Covering a patch of protein surface that mixes hydrophobic side chains, acidic groups and exposed backbone is a problem of compensation. Burying the hydrophobic parts is favorable, but each polar group cut off from water needs a new partner. That is the problem posed by this site on a bacterial VapC family toxin, from a type II toxin-antitoxin system.

Target sequence: MGRVYQVTAYLADTHVLIWALDGSDELSEQHTAILNSDALIFVSIASLWEIAIKTALGKLEAPPRLNEKIESAGFSILPIELAHIEALKDLPQHHRDPFDRLLIAQAKTVGLTILTADRQLKRYTVDIA

Starting minibinder, 70 residues: MDEPFRRLVSTLADYVWPLLSGRDQEVIRRLKRVEIKTPADEREAQAVAAKLVALMREQKRRRRQELPAQ

Co-folded model of the target and the binder:
Amino acid sequence: MGRVYQVTAYLADTHVLIWALDGSDELSEQHTAILNSDALIFVSIASLWEIAIKTALGKLEAPPRLNEKIESAGFSILPIELAHIEALKDLPQHHRDPFDRLLIAQAKTVGLTILTADRQLKRYTVDIA
Amino acid sequence: MDEPFRRLVSTLADYVWPLLSGRDQEVIRRLKRVEIKTPADEREAQAVAAKLVALMREQKRRRRQELPAQ
Repeated sequence: MGRVYQVTAYLADTHVLIWALDGSDELSEQHTAILNSDALIFVSIASLWEIAIKTALGKLEAPPRLNEKIESAGFSILPIELAHIEALKDLPQHHRDPFDRLLIAQAKTVGLTILTADRQLKRYTVDIA
Repeated sequence: MDEPFRRLVSTLADYVWPLLSGRDQEVIRRLKRVEIKTPADEREAQAVAAKLVALMREQKRRRRQELPAQ
């Protein structure tokens, strides 16, 4: 039972992203440790779009200079590709939030572990932390 | 070669493409065409994946050491 290679890469959900950039105490000890490690942390365009929409509606308070903070934190922005959208159609109908559904589809397609406080994501065939 | 690994490597390559050698770029192209068939091919793809991760970690370290805006 040999290991050939191990890649540790995560996809932060929208809340974890905001908490990380704000230095919020709402981050778990596990998420804090991962975010401070040498792990690769991705942020989806879908989360940026969700933040923009909810901020405009007054439903979310985003950190100022969001894109600059993402870059300075060393996070990588993950684009949305057709394969990610195609995978969305095959997801079970457990969630109605289109942003969450797209994040799950991206994580499954690319092979990323989602950083999330939402335990409902265990209902999908996707790795969470 | 499993599909999530192939897609992860392809995704990572986009972030550091200009930093890769032509040989490493060709390995990525073969991976995208699903032309990784032998154990030797698989070892080569894994070695390129390790280089991708190292380059991305170096970029991450550089950005964080530039004292992020407070």

All structures and binding changes here are computed predictions, with nothing measured in the lab.

The binder meets the target with helices 1 and 3. From helix 1, L8, T11, L12 and Y15 cover a patch that includes the target's V7, V110, L40 and F42. Helix 3 runs from the target's Y5 past D38 to E71. Each mutant is made from the current lead and compared with it, beginning with the starting design.

K60H+P68H is predicted to bind more weakly. On helix 3, K60 hydrogen bonds to the target backbone at S37 and A39. The shorter histidine stays against target G74 but bonds to S76 instead, and the binder shifts. In the binder's tail, H68 loses proline's faint contact with target S72. The lost backbone bonds seem the likelier cause, though the pair cannot be separated.

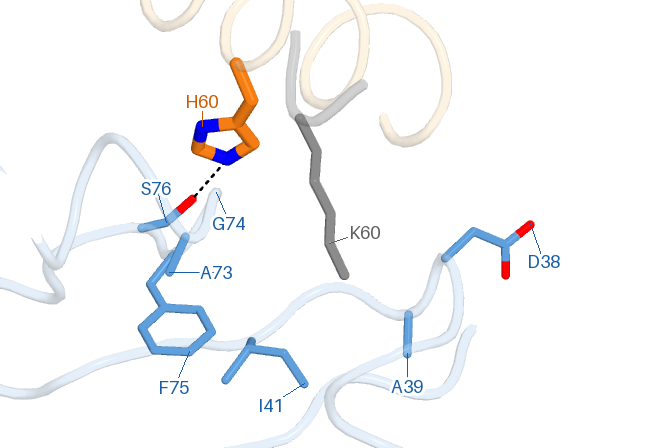
K60H near target A39, G74 and S76, with the old side chain in gray, the new one in orange and target residues in blue. In every panel, a dashed line is a polar contact in that particular model; the text counts only contacts that most of the models share.

For L8D+T11V, the predicted effect is strongly negative. These helix 1 positions normally rest on target V7 and V110, and the mutant cannot be placed reliably on the target. Valine is close to threonine in size, so suspicion falls mainly on the aspartate, whose charge would be costly to bury.

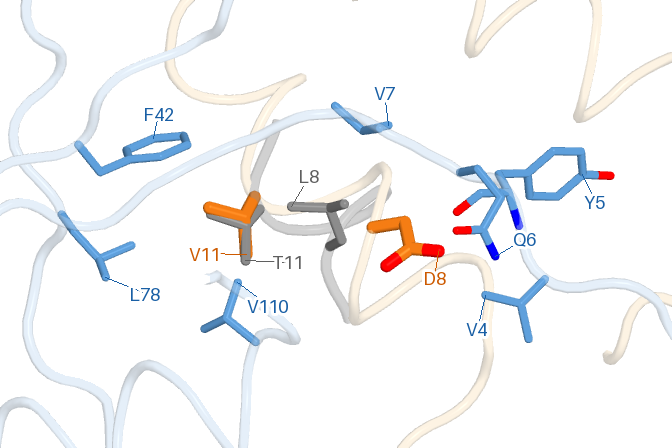
L8D+T11V, with target residues including V7, F42 and V110.

F5K+Q70W leaves predicted binding about the same. The binder's F5 only grazes target Y5, and lysine finds no lasting partner there. Tryptophan at the end of the tail settles against target K69, but a contact from a presumably mobile terminus may be worth little. The starting design remains the current lead.

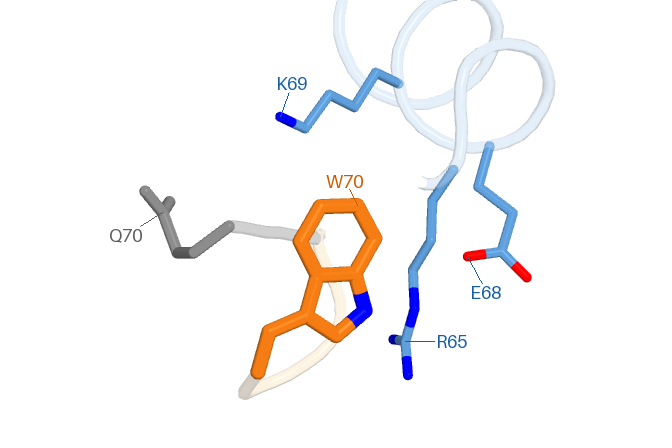
Q70W beside target R65, E68 and K69, with the old binder superimposed on the new pose.

K60E+R63E is predicted to weaken binding greatly. In the current lead, K60 donates hydrogen bonds to the target backbone and R63 lies against target E71 and G74. The mutant has no trustworthy docked structure. Glutamate cannot donate those bonds, and negative charges near the target's D38 and E71 plausibly add repulsion.

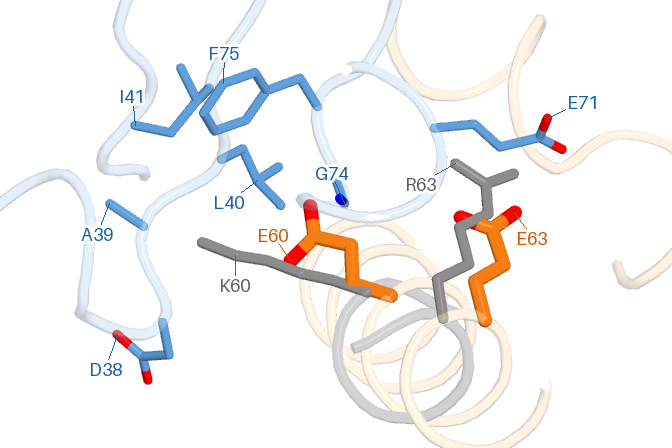
K60E+R63E overlaid on the earlier design's pose, near target D38, A39, E71 and G74.

P4R+R57K is predicted to bind more tightly. Near the start of helix 1, proline only brushes target V110 and G111, whereas arginine makes a firmer contact with G111. On helix 3, K57 keeps the salt bridge to target D38 while giving up a bond to its backbone, and the binder's R64 gains a backbone bond to target S37. The longer reach at position 4 is a reasonable explanation, although neither change is isolated. Both go into the current lead.

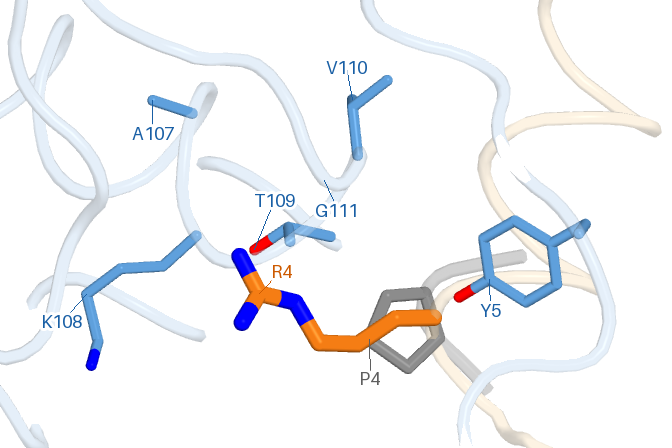
P4R beside target T109, V110 and G111.

With F5Y+Q46I, predicted binding hardly changes. The binder's new tyrosine lies against the target's Y5 and V7, while isoleucine on helix 3 keeps glutamine's contact with target Y5 and loses V4. These differences may cancel or may simply be minor, and neither mutation is kept.

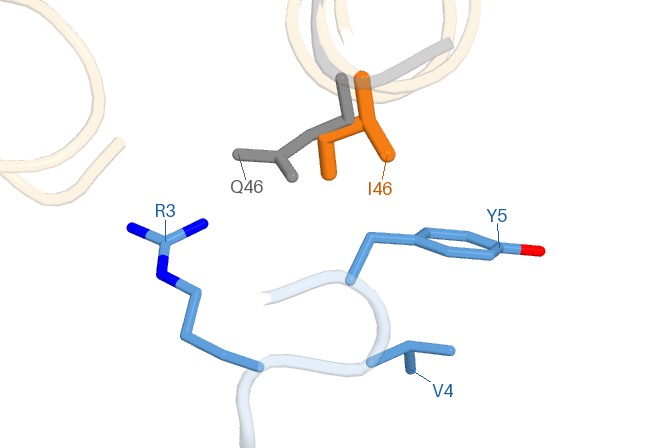
Q46I next to target R3, V4 and Y5.

Predicted binding is much weaker for M56V+R63H. The binder's M56 reaches target L40 and F42, and R63 now forms a salt bridge with target E71. The mutant's placement is too uncertain to read contacts from, and either change could be responsible. Valine is shorter than methionine and less suited to a helix, while histidine lacks arginine's reach and dependable charge.

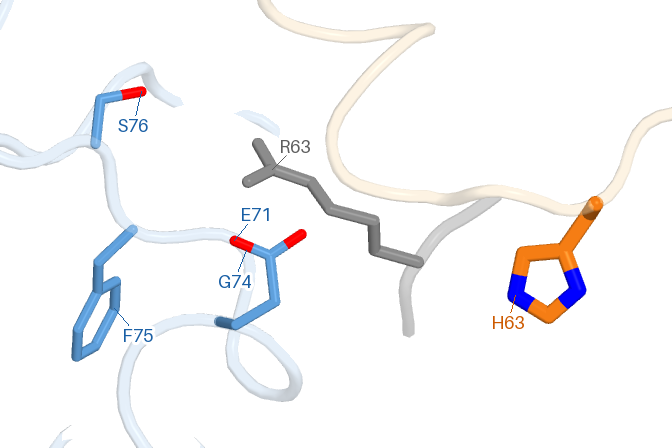
R63H overlaid on the earlier design's pose, with target E71, G74, F75 and S76.

Q46N+K60I has a large negative predicted effect. Asparagine still touches target Y5, much as isoleucine did at position 46 without apparent harm. I60 stays against target G74, but its hydrocarbon side chain cannot bond to the backbone of S37 and A39. The binder's R64 also loses its bond to S37. Leaving this target loop without those donors probably accounts for much of the drop.

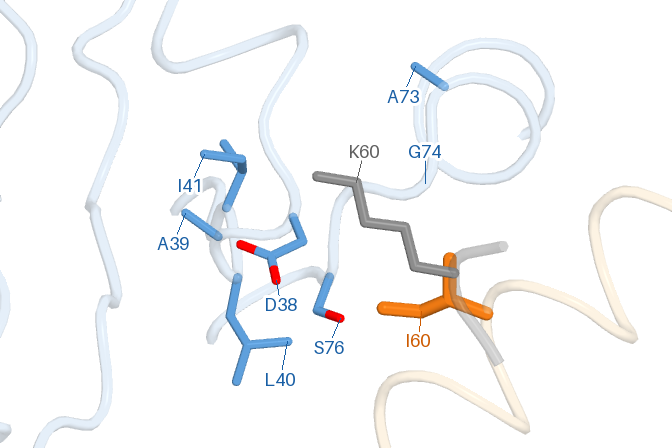
K60I among target residues including D38, A39 and G74.

D14N+K32R is predicted to strengthen binding. Neither position, on helices 1 and 2 respectively, holds a persistent contact with the target before or after, so the contacts do not explain the gain. D14 sits near target E81 in the starting model, which makes relief of a longer-range repulsion one possibility. The pair is carried forward.

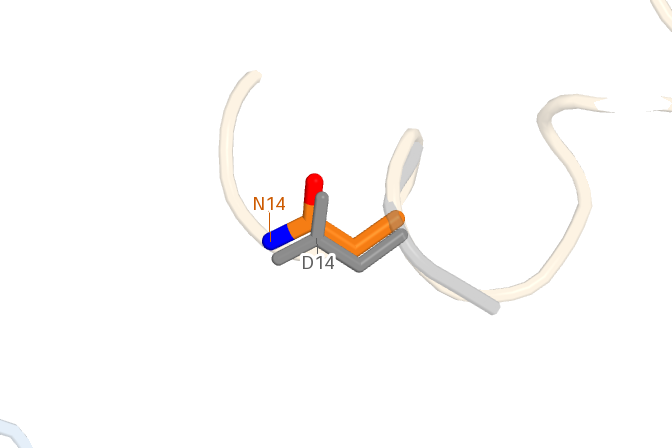
D14N on the binder, with no target residue near enough to draw.

The predicted effect of Q46E+E66G is roughly neutral. Glutamate at 46 still leans on target Y5, and tail position 66 has no regular partner in either form. The binder's R63 picks up hydrogen bonds to the target backbone at G74 and F75, yet these bring no clear benefit, and the current lead stands.

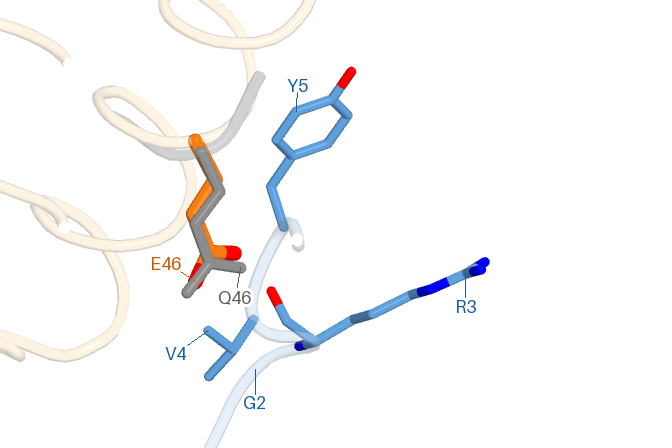
Q46E alongside target G2, R3, V4 and Y5.

R23E is predicted to bind about as well as the current lead, and is set aside. Neither arginine nor glutamate engages the target from this spot on helix 2. Even a charge reversal appears tolerable here, away from the interface.

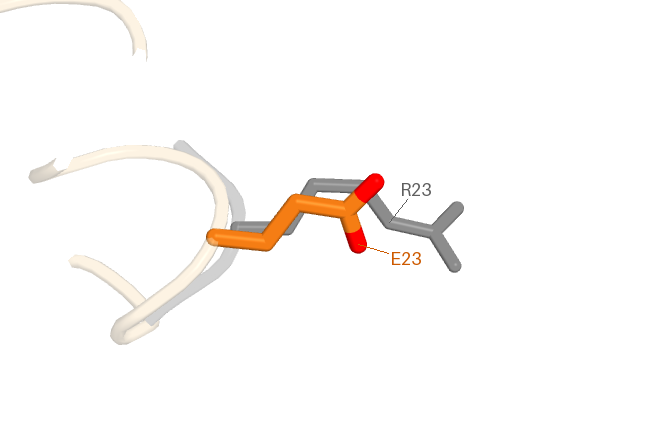
R23E on the binder, with no target residue within drawing range.

Q46V makes no appreciable difference to predicted binding and is not retained. Valine holds on to target Y5 and lets go of V4, just as isoleucine, asparagine and glutamate do. This single mutation suggests that glutamine's amide is dispensable, and it adds to the case against K60I in the earlier Q46N+K60I pair.

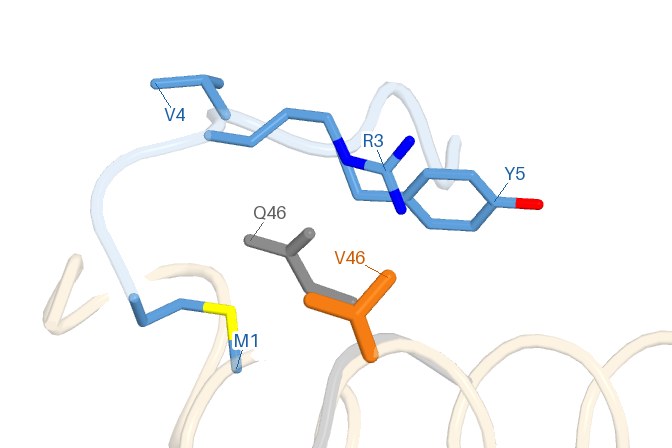
Q46V with target M1, R3, V4 and Y5.

L12F is predicted to weaken binding. On helix 1, leucine fits against the target's L40 and F42, and phenylalanine extends that contact to V7 and A9. Elsewhere, however, the binder loses hydrogen bonds that the current lead makes from R4 to target T113 and from the L8 backbone to target V110, along with the contact between Q46 and target Y5. The larger ring seems to gain its contacts by unsettling the rest of the interface.

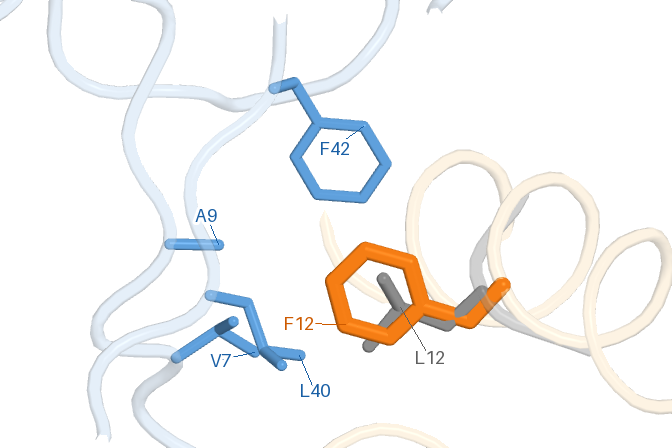
L12F against target V7, A9, L40 and F42.

For L52I, the predicted effect is positive. This helix 3 residue has no sustained contact with the target as either isomer, but the binder's R7 gains a hydrogen bond to the backbone of target K108. A change in how the binder's helices fit together could be responsible, though the contacts do not establish that. L52I joins the current lead.

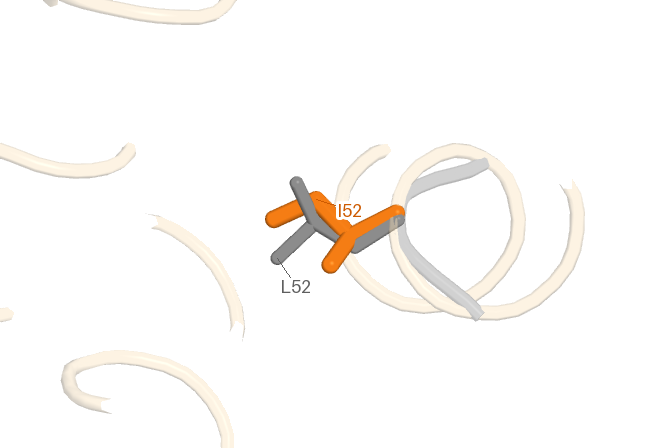
L52I within the binder, with no target residue close enough to show.

V9A is predicted to bind more weakly. Valine on helix 1 only skims target V7, and alanine loses even that. Other binder contacts rearrange: M56 gains target F42 and F5 moves from target V7 to V4, while R4 loses its salt bridge to target D127 and Q46 leaves target Y5. Valine may therefore help position the residues that do the binding.

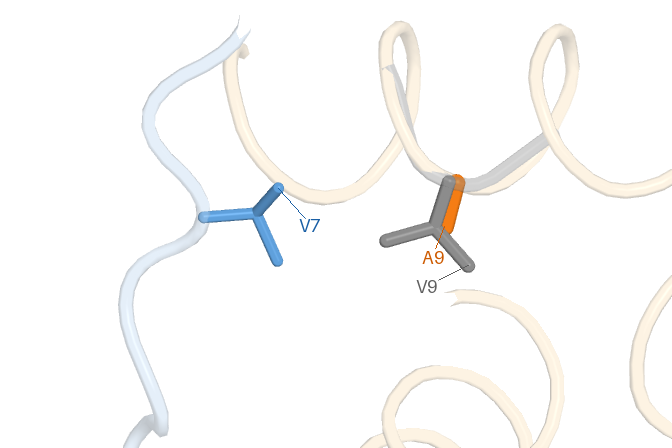
V9A next to target V7.

With R4A, predicted binding is weaker. In the current lead, R4 lies against target G111, hydrogen bonds to its backbone and to T113, and pairs with D127. Alanine manages only a light touch on target V110. This isolates the value of the arginine and supports the idea that P4R contributes to the earlier gain.

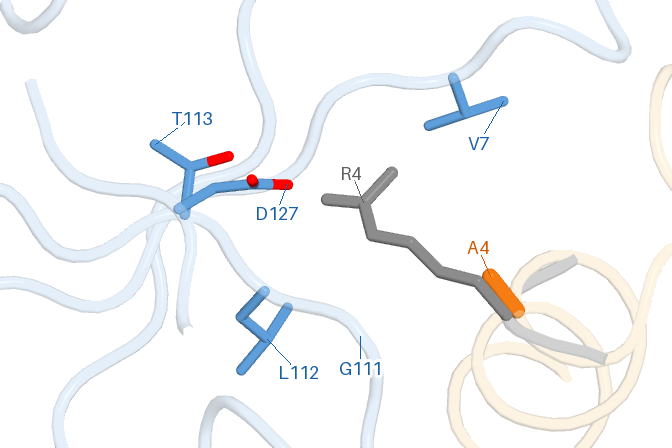
R4A near target G111, T113 and D127.

R4I+R7D is predicted to bind far more weakly. Isoleucine makes none of R4's polar contacts, and aspartate loses R7's hydrogen bonds to the target backbone at K108 and T109. Both new side chains make only glancing contact. Those target residues lie at the end of a helix, where free carbonyls tend to favor a positive donor, so an acid is likely a poor match.

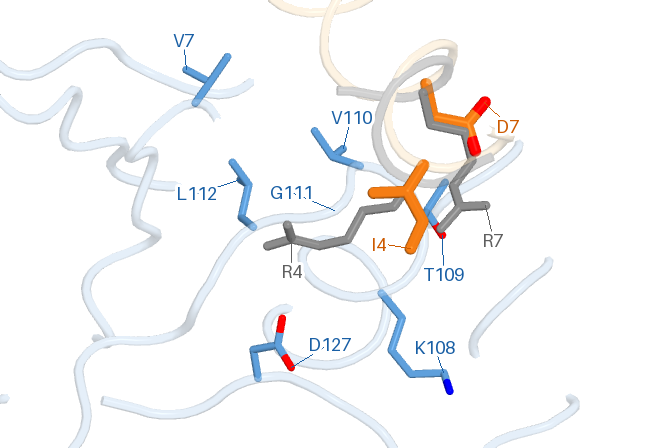
R4I+R7D with target residues including K108, T109, G111 and D127.

The predicted effect of L8F+R63L is negative. Phenylalanine keeps target V7 and reaches A9 and L112, but the main-chain hydrogen bond between position 8 and target V110 disappears. Leucine at 63 forfeits the salt bridge to target E71 and the backbone bond to F75. Crowding on helix 1, lost polar contacts on helix 3, or both could explain the result.

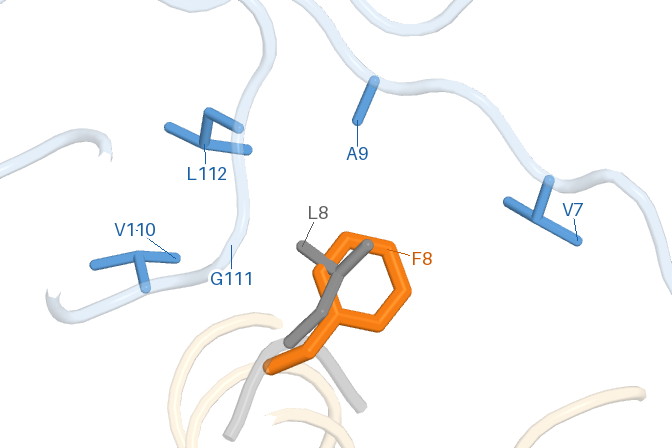
L8F among target V7, A9, V110, G111 and L112.

R7F is predicted to weaken binding. The ring rests on target V110 but cannot replace arginine's hydrogen bonds to the backbone of K108 and T109. As with aspartate, the missing donor is the likely problem, and a hydrophobic contact does not appear to compensate.

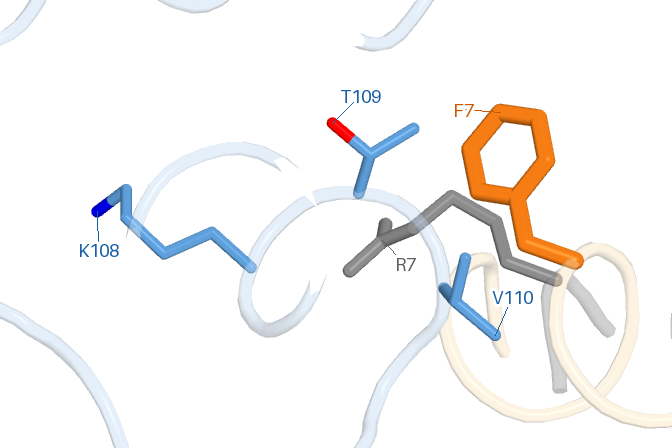
R7F beside target K108, T109 and V110.

The best design of the series carries P4R+D14N+K32R+L52I+R57K. It is predicted to bind much more tightly than the start, with a confidently modelled interface.

Final sequence: MDERFRRLVSTLANYVWPLLSGRDQEVIRRLRRVEIKTPADEREAQAVAAKIVALMKEQKRRRRQELPAQ

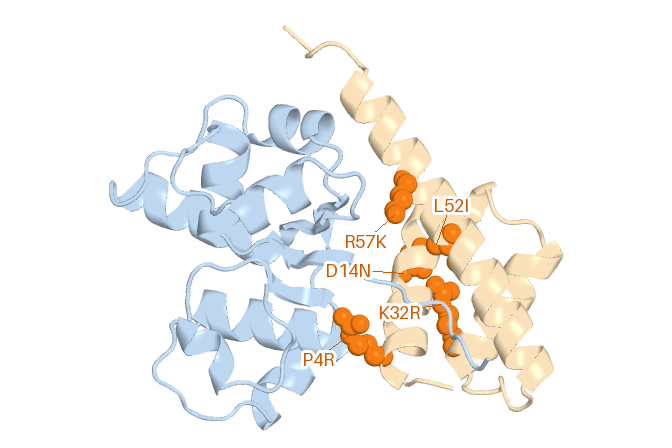
The final complex, with the target in pale blue, the binder in pale orange and side chains that differ from the start as orange spheres.

The predictions favor a closely fitted hydrophobic center flanked by long, positively charged hydrogen bond donors. In the center, binder L8, T11, L12, V53 and M56 cover the target's V7, V110, L40 and F42, while Y15, never varied here, rests on F42 and bonds to the backbone of target I77. Leucine is preferred to phenylalanine at position 12, and paired mutants point to leucine at 8 and perhaps methionine at 56.

On one flank, the predictions favor arginine at binder position 4 for target G111, T113 and D127, and at 7 for the backbone of K108 and T109. On the other, they favor a positive residue at 57 for target D38, lysine at 60 for the backbone of S37 and A39, and arginine at 63 for E71, although that evidence comes entirely from paired mutations. Binder positions 23 and 46 are permissive, whereas V9, I52 and the N14 and R32 pair are worth keeping despite little or no direct contact. The changes to avoid are charge or extra bulk in the hydrophobic center, and acidic or nonpolar replacements for the donors that reach the target's backbone.